# Editing a minibinder against dephospho-CoA kinase

The target is dephospho-CoA kinase from the Terrabacteria group: MDSREREDRVTAFVIGLTGPIGAGKSTVAAILRELGAKVLDADAIVRDEQSRGTIGYSAIVQQFGTKVLGEDREIDRAKLAEEVFGDPLKLQRLERIMHPRVIARILQARAMLGDKDVLVIEAIKLLESDLRNACDAVWVVLTPRPAMIERLSARGMPKREAELRLANQLTDQQYRTAADVVIENDGDRDRTRERVGEAWAGLRRARA

The starting minibinder is: MKPLSEMSVSELIKYAFYLLDQYGGEPGQKKALRKVYEEYLKRKSSFSEEEREKGERSFDVVKEHLK

Every structure and outcome here is a computed prediction, with nothing measured in a lab.

## Y18->H

The binder's Y18, on helix 1, hydrogen-bonds to the target's E95 and rests against target K125. What happens with the smaller ring of histidine?

The design is a better predicted binder and becomes the baseline. H18 keeps the hydrogen bond but leaves K125, as does a salt bridge from binder D21. A compact polar ring may suit this charged spot, though the contacts alone don't explain the gain.

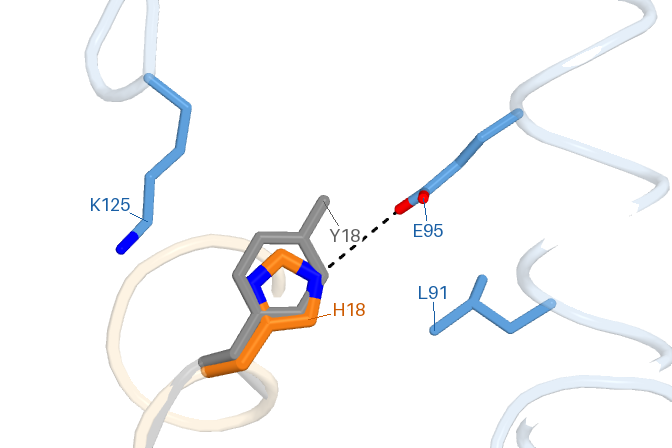
Y18->H beside target L91, E95 and K125, with the old side chain gray, the new one orange and target residues blue. Here and below, any dashes link polar atoms that lie close in one sampled model; a bond that most other predictions lack is treated as absent in the text.

## K14->E and K35->N

Binder K14 grazes the target's N168, while binder K35 lies against target G86. Can glutamate and asparagine, respectively, replace these lysines?

The result is a far poorer predicted binder, so both lysines stay. The binder can no longer be placed reliably on the target. Losing positive charge may matter, but neither edit can be singled out.

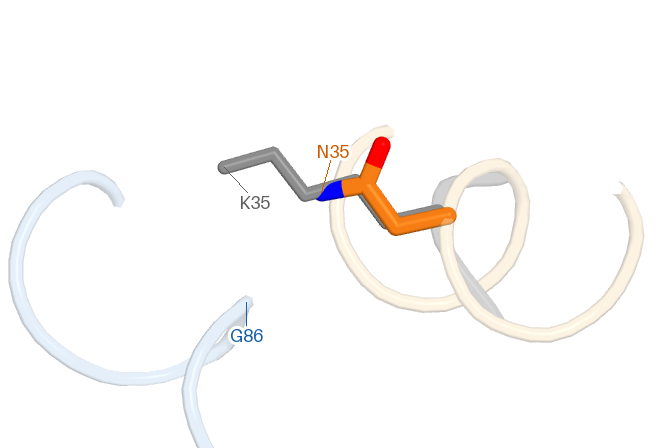
K35->N near target G86.

## A32->G and R57->I

On the binder, A32 of helix 2 touches target F85, and R57 of helix 3 brushes target L164. How does the design fare with glycine at 32 and isoleucine at 57?

Predicted binding is about the same, and the baseline stands. G32 only skims target F85 and G86, while I57 settles against L164. A loss and a gain may cancel, or both may be unimportant.

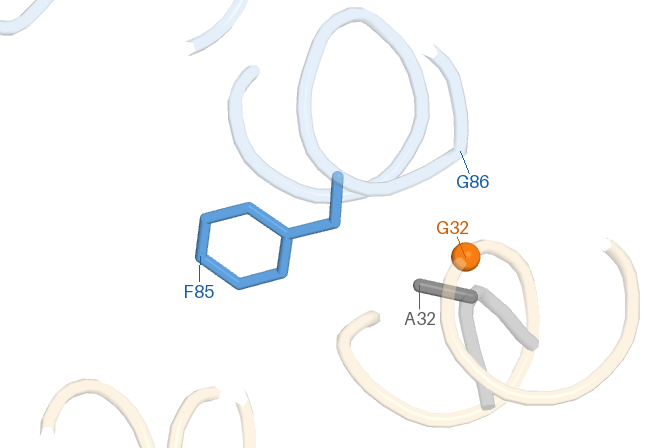
A32->G beside target F85 and G86.

## Q29->L and S58->N

Binder Q29 just reaches the target's F85, and binder S58 just reaches its L164. What do leucine at 29 and asparagine at 58 bring?

Together they make a better predicted binder, and both enter the baseline. L29 nestles against F85, while N58 stays at the fringe of target L164 and N168. Binder D21 regains its salt bridge to target K125, and binder V61 meets L164. Covering an aromatic ring with leucine is a plausible cause, although that edit is not tested alone.

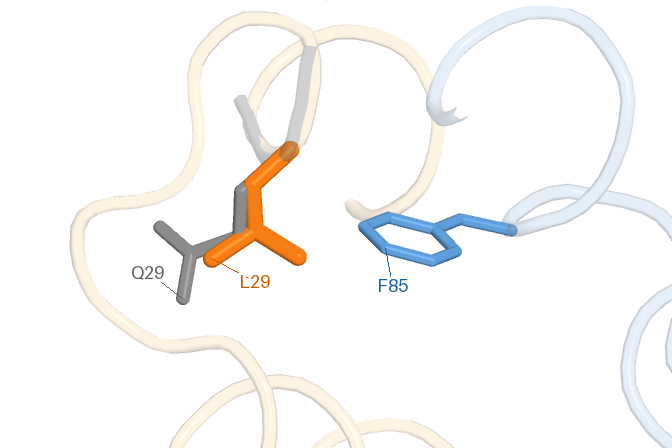
Q29->L next to target F85.

## Q22->M

The binder's Q22, on helix 1, hydrogen-bonds to target D43. What follows from swapping its amide for methionine's nonpolar chain?

A better predicted binder emerges, and M22 is carried forward. The hydrogen bond goes, and M22 lies along target K125. Binder D21 also presses against that lysine, and binder E26 gains a salt bridge to target R47. Lysine's hydrocarbon stem probably offers methionine a useful surface.

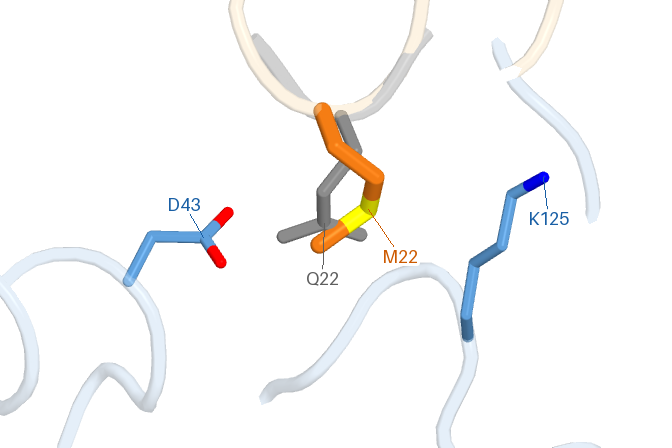
Q22->M with target D43 and K125.

## R57->P

In the current baseline, binder R57 leans on target L164. How does proline do at this position in helix 3?

The design is neither a better nor a poorer predicted binder, so arginine remains. P57 makes only glancing contact with L164. Proline often strains a helix, yet no clear cost appears, which suggests that the interface depends little on this position.

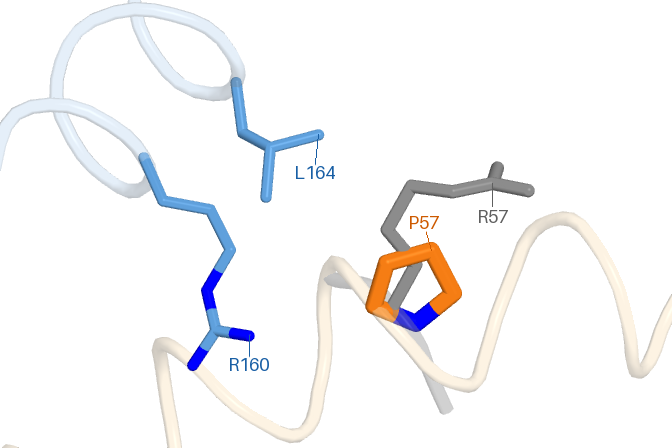
R57->P near target R160 and L164.

## K2->Y

K2, in the binder's opening loop, lightly touches target P88 and L89. Does an aromatic ring here make a difference?

Predicted binding hardly moves, and the edit is left behind. Y2 merely brushes P88, while binder M1 picks up contact with L89. Position 2 seems too peripheral for the ring to count.

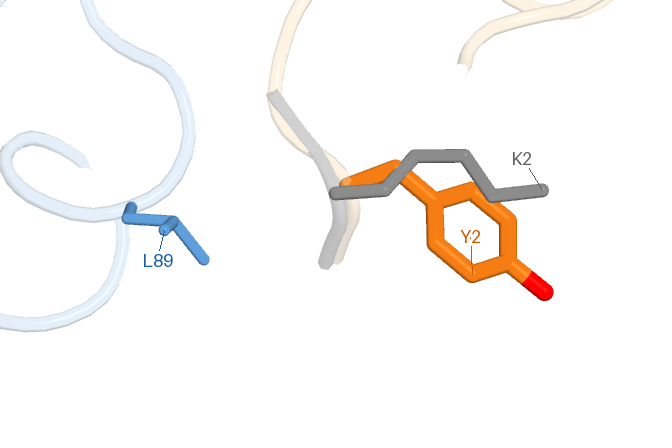
K2->Y near target L89.

## Y15->D

Binder Y15, on helix 1, hydrogen-bonds to the backbone of target F85 and sits against target P88 and L91. What if it becomes aspartate?

This gives a far poorer predicted binder, and the baseline keeps tyrosine. D15 retains only a faint contact with P88. Binder L29 also loses F85, and binder E26 loses its bridge to target R47. A short, charged side chain presumably can neither cover the nonpolar patch nor reach the backbone.

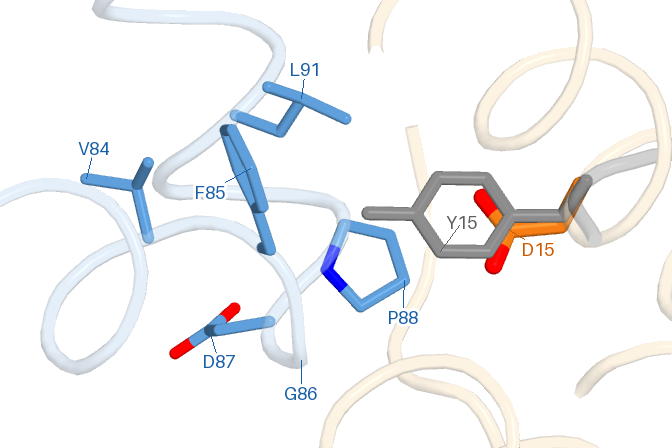
Y15->D beside the target's V84 to P88 stretch and L91.

## K2->R and A32->L

Binder K2 skims the target's P88 and L89, and binder A32 rests on its F85. What comes of arginine at 2 with leucine at 32?

The pair yields a poorer predicted binder and is dropped. R2 finds no lasting partner. L32 contacts F85 and P88, and its backbone hydrogen-bonds to that of F85. Other contacts form too, but binder Y15 loses its hydrogen bond and its hold on target L91, and binder M7 leaves P88. Leucine may crowd the tyrosine, in which case the new contacts displace more valuable ones.

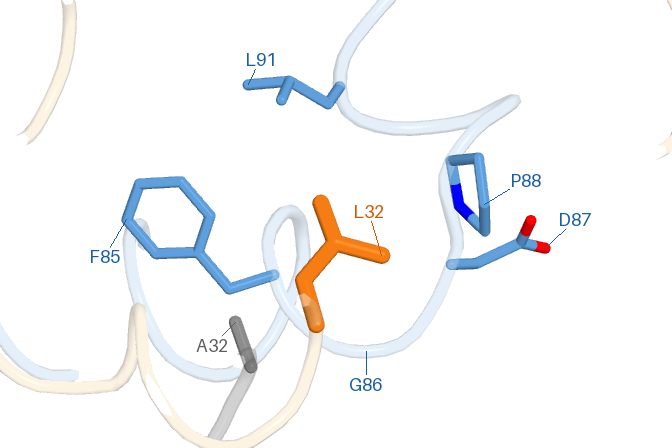
A32->L alongside target F85, G86, P88 and L91.

## F17->Y

The ring of binder F17 lies against L164, R165 and N168 on a target helix. What does adding a hydroxyl do?

It leaves a comparable predicted binder, and F17 stays. Y17 keeps R165 and N168, but neither it nor binder R57 holds on to L164. The hydroxyl gains no hydrogen bond to the target, which may be why it offers no advantage.

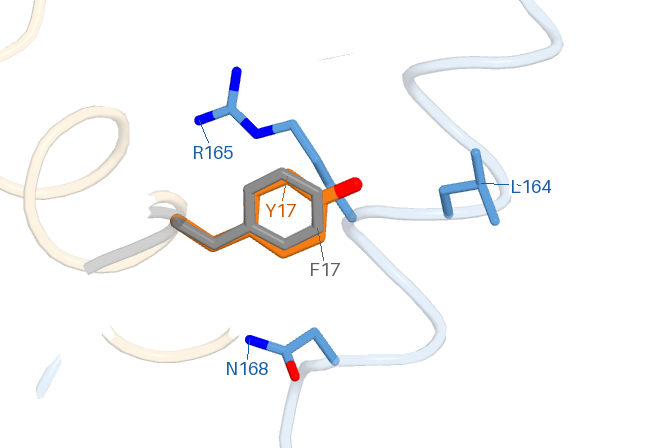
F17->Y with target L164, R165 and N168.

## D21->T

Binder D21 forms salt bridges with the target's K125 and R165 and a hydrogen bond with its Q169. How does neutral threonine compare?

The two are about equal as predicted binders, and the baseline is unchanged. T21 only grazes those residues and target I124. The contacts don't explain this tolerance; perhaps the salt bridges barely repay the cost of pulling water away from the charges.

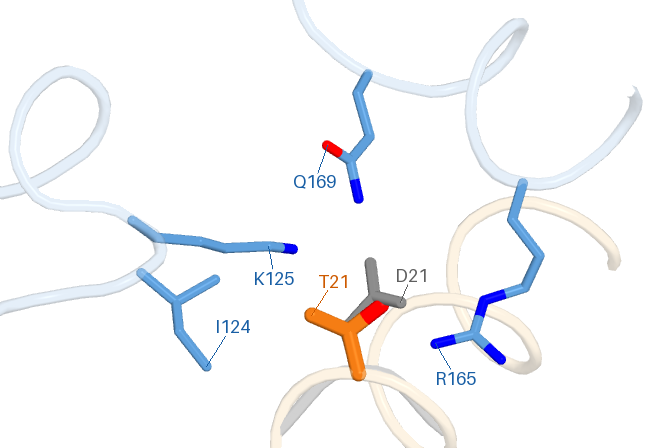
D21->T among target I124, K125, R165 and Q169.

## L4->P and D60->E

Binder L4 touches target P88, and binder D60 makes a salt bridge to target R160. Where do proline at 4 and glutamate at 60 lead?

They lead to a poorer predicted binder, and neither is kept. P4 still meets P88, but E60 has no stable contact, and binder K31 no longer nestles against target E82. The longer acid may misplace its charge, or proline may reshape the loop; this step cannot separate the two.

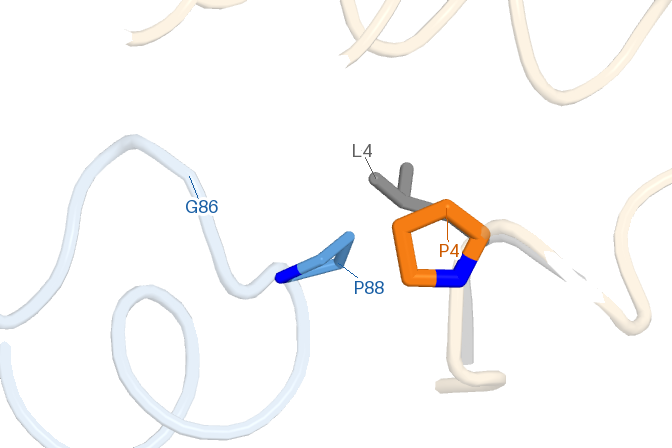
L4->P near target G86 and P88.

## S10->N

S10, on the binder's helix 1, has no persistent contact with the target. Does asparagine change the picture?

Predicted binding stays level, and serine is retained. N10 finds no steady partner either. Binder E26 loses its bridge to target R47, which suggests that this pairing is dispensable.

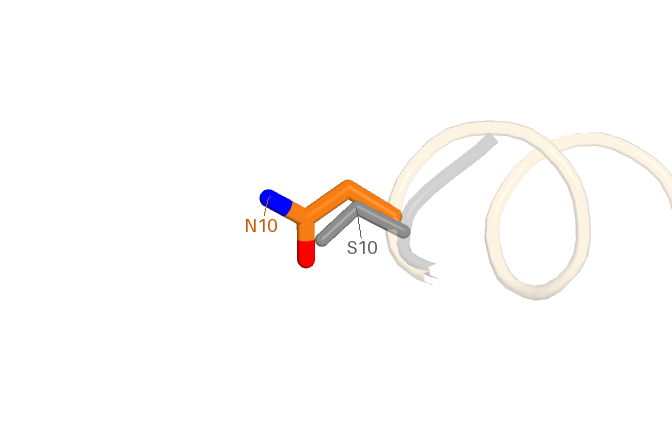
S10->N, with no target residue close enough to draw.

## Y15->W and D21->E

Binder Y15 joins the target's F85 backbone, P88 and L91, while binder D21 engages target K125, R165 and Q169. What happens when they grow into tryptophan and glutamate?

The design becomes a much poorer predicted binder, so both edits are discarded. W15 still covers P88 and L91 but lacks the backbone hydrogen bond, and binder L19 and L29 both lose F85. E21 keeps K125 and Q169, adds target I124 and gives up R165. Since position 21 tolerates threonine, the bulky tryptophan is the likelier cause, though it is not isolated.

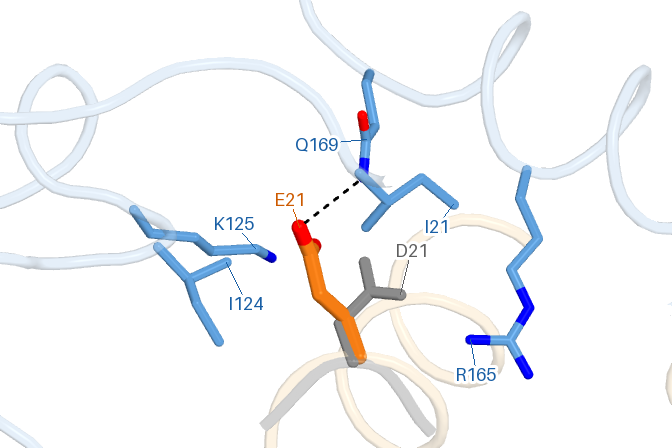
D21->E near target I124, K125, R165 and Q169.

## Y15->V and H18->E

Binder Y15 reaches the loop around target F85, and binder H18 hydrogen-bonds to target E95. Can valine at 15 and glutamate at 18 fill these places?

A far poorer predicted binder results, and the baseline holds. V15 makes no lasting contact, and E18 loses E95, only brushing target K125. Binder D21 parts from K125, and binder Y23 from target L91. Valine is probably too short, and E95 may repel the new acid; either could contribute.

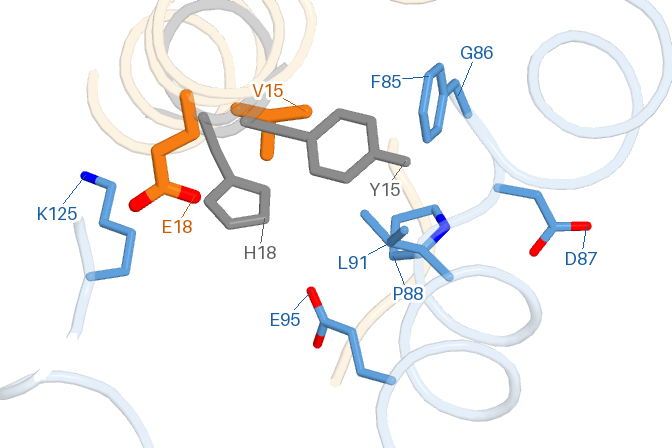
Y15->V and H18->E with target F85, P88, L91, E95 and K125.

## L19->Y

Binder L19, a helical turn from Y15, rests against target F85. What does another tyrosine do here?

It makes a far poorer predicted binder, and leucine stays. Y19 touches the target's F85 and L91 and hydrogen-bonds to the F85 backbone, so the contacts don't account for the drop. The larger ring may strain a space shared with binder Y15 and Y23.

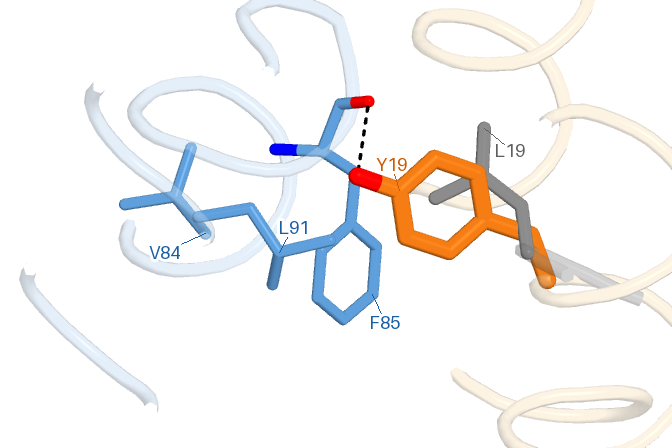
L19->Y beside target V84, F85 and L91.

## What this target wants from a binder

The best design carries Y18->H, Q22->M, Q29->L and S58->N, and is a far better predicted binder than the start, with a confidently modelled interface.

Its sequence is: MKPLSEMSVSELIKYAFHLLDMYGGEPGLKKALRKVYEEYLKRKSSFSEEEREKGERNFDVVKEHLK

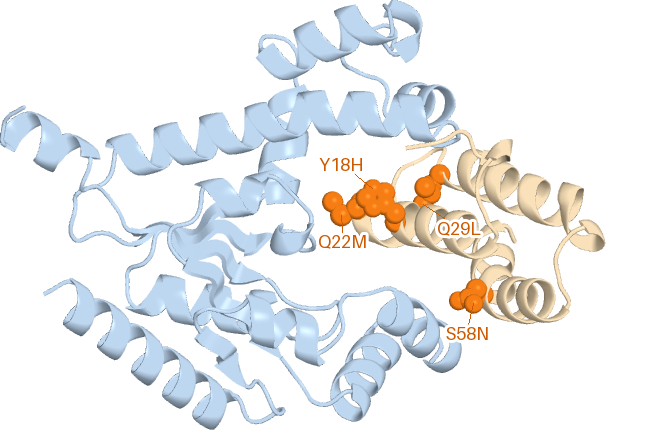
The final complex, with the target pale blue, the binder pale orange and side chains that differ from the start as orange spheres.

The predictions favor a closely fitted, largely nonpolar surface over the target's F85, P88 and L91. Tyrosine at binder position 15 appears central, combining a ring with a hydrogen bond to the target backbone; every design that replaces it fares far worse. Around it, the favored binder residues are leucine at 19 and 29 and a small side chain at 32.

Near target E95 and K125, the predictions favor histidine at binder position 18 and methionine at 22. An aromatic ring at binder position 17 covers the target helix bearing R165, while binder D60 pairs with target R160 and may be worth preserving. Binder positions 2, 10, 21 and 57 tolerate the single edits tried.

The predictions argue against shortening Y15, adding bulk near target F85, or making K14->E and K35->N together. More tentatively, they disfavor an acid facing target E95.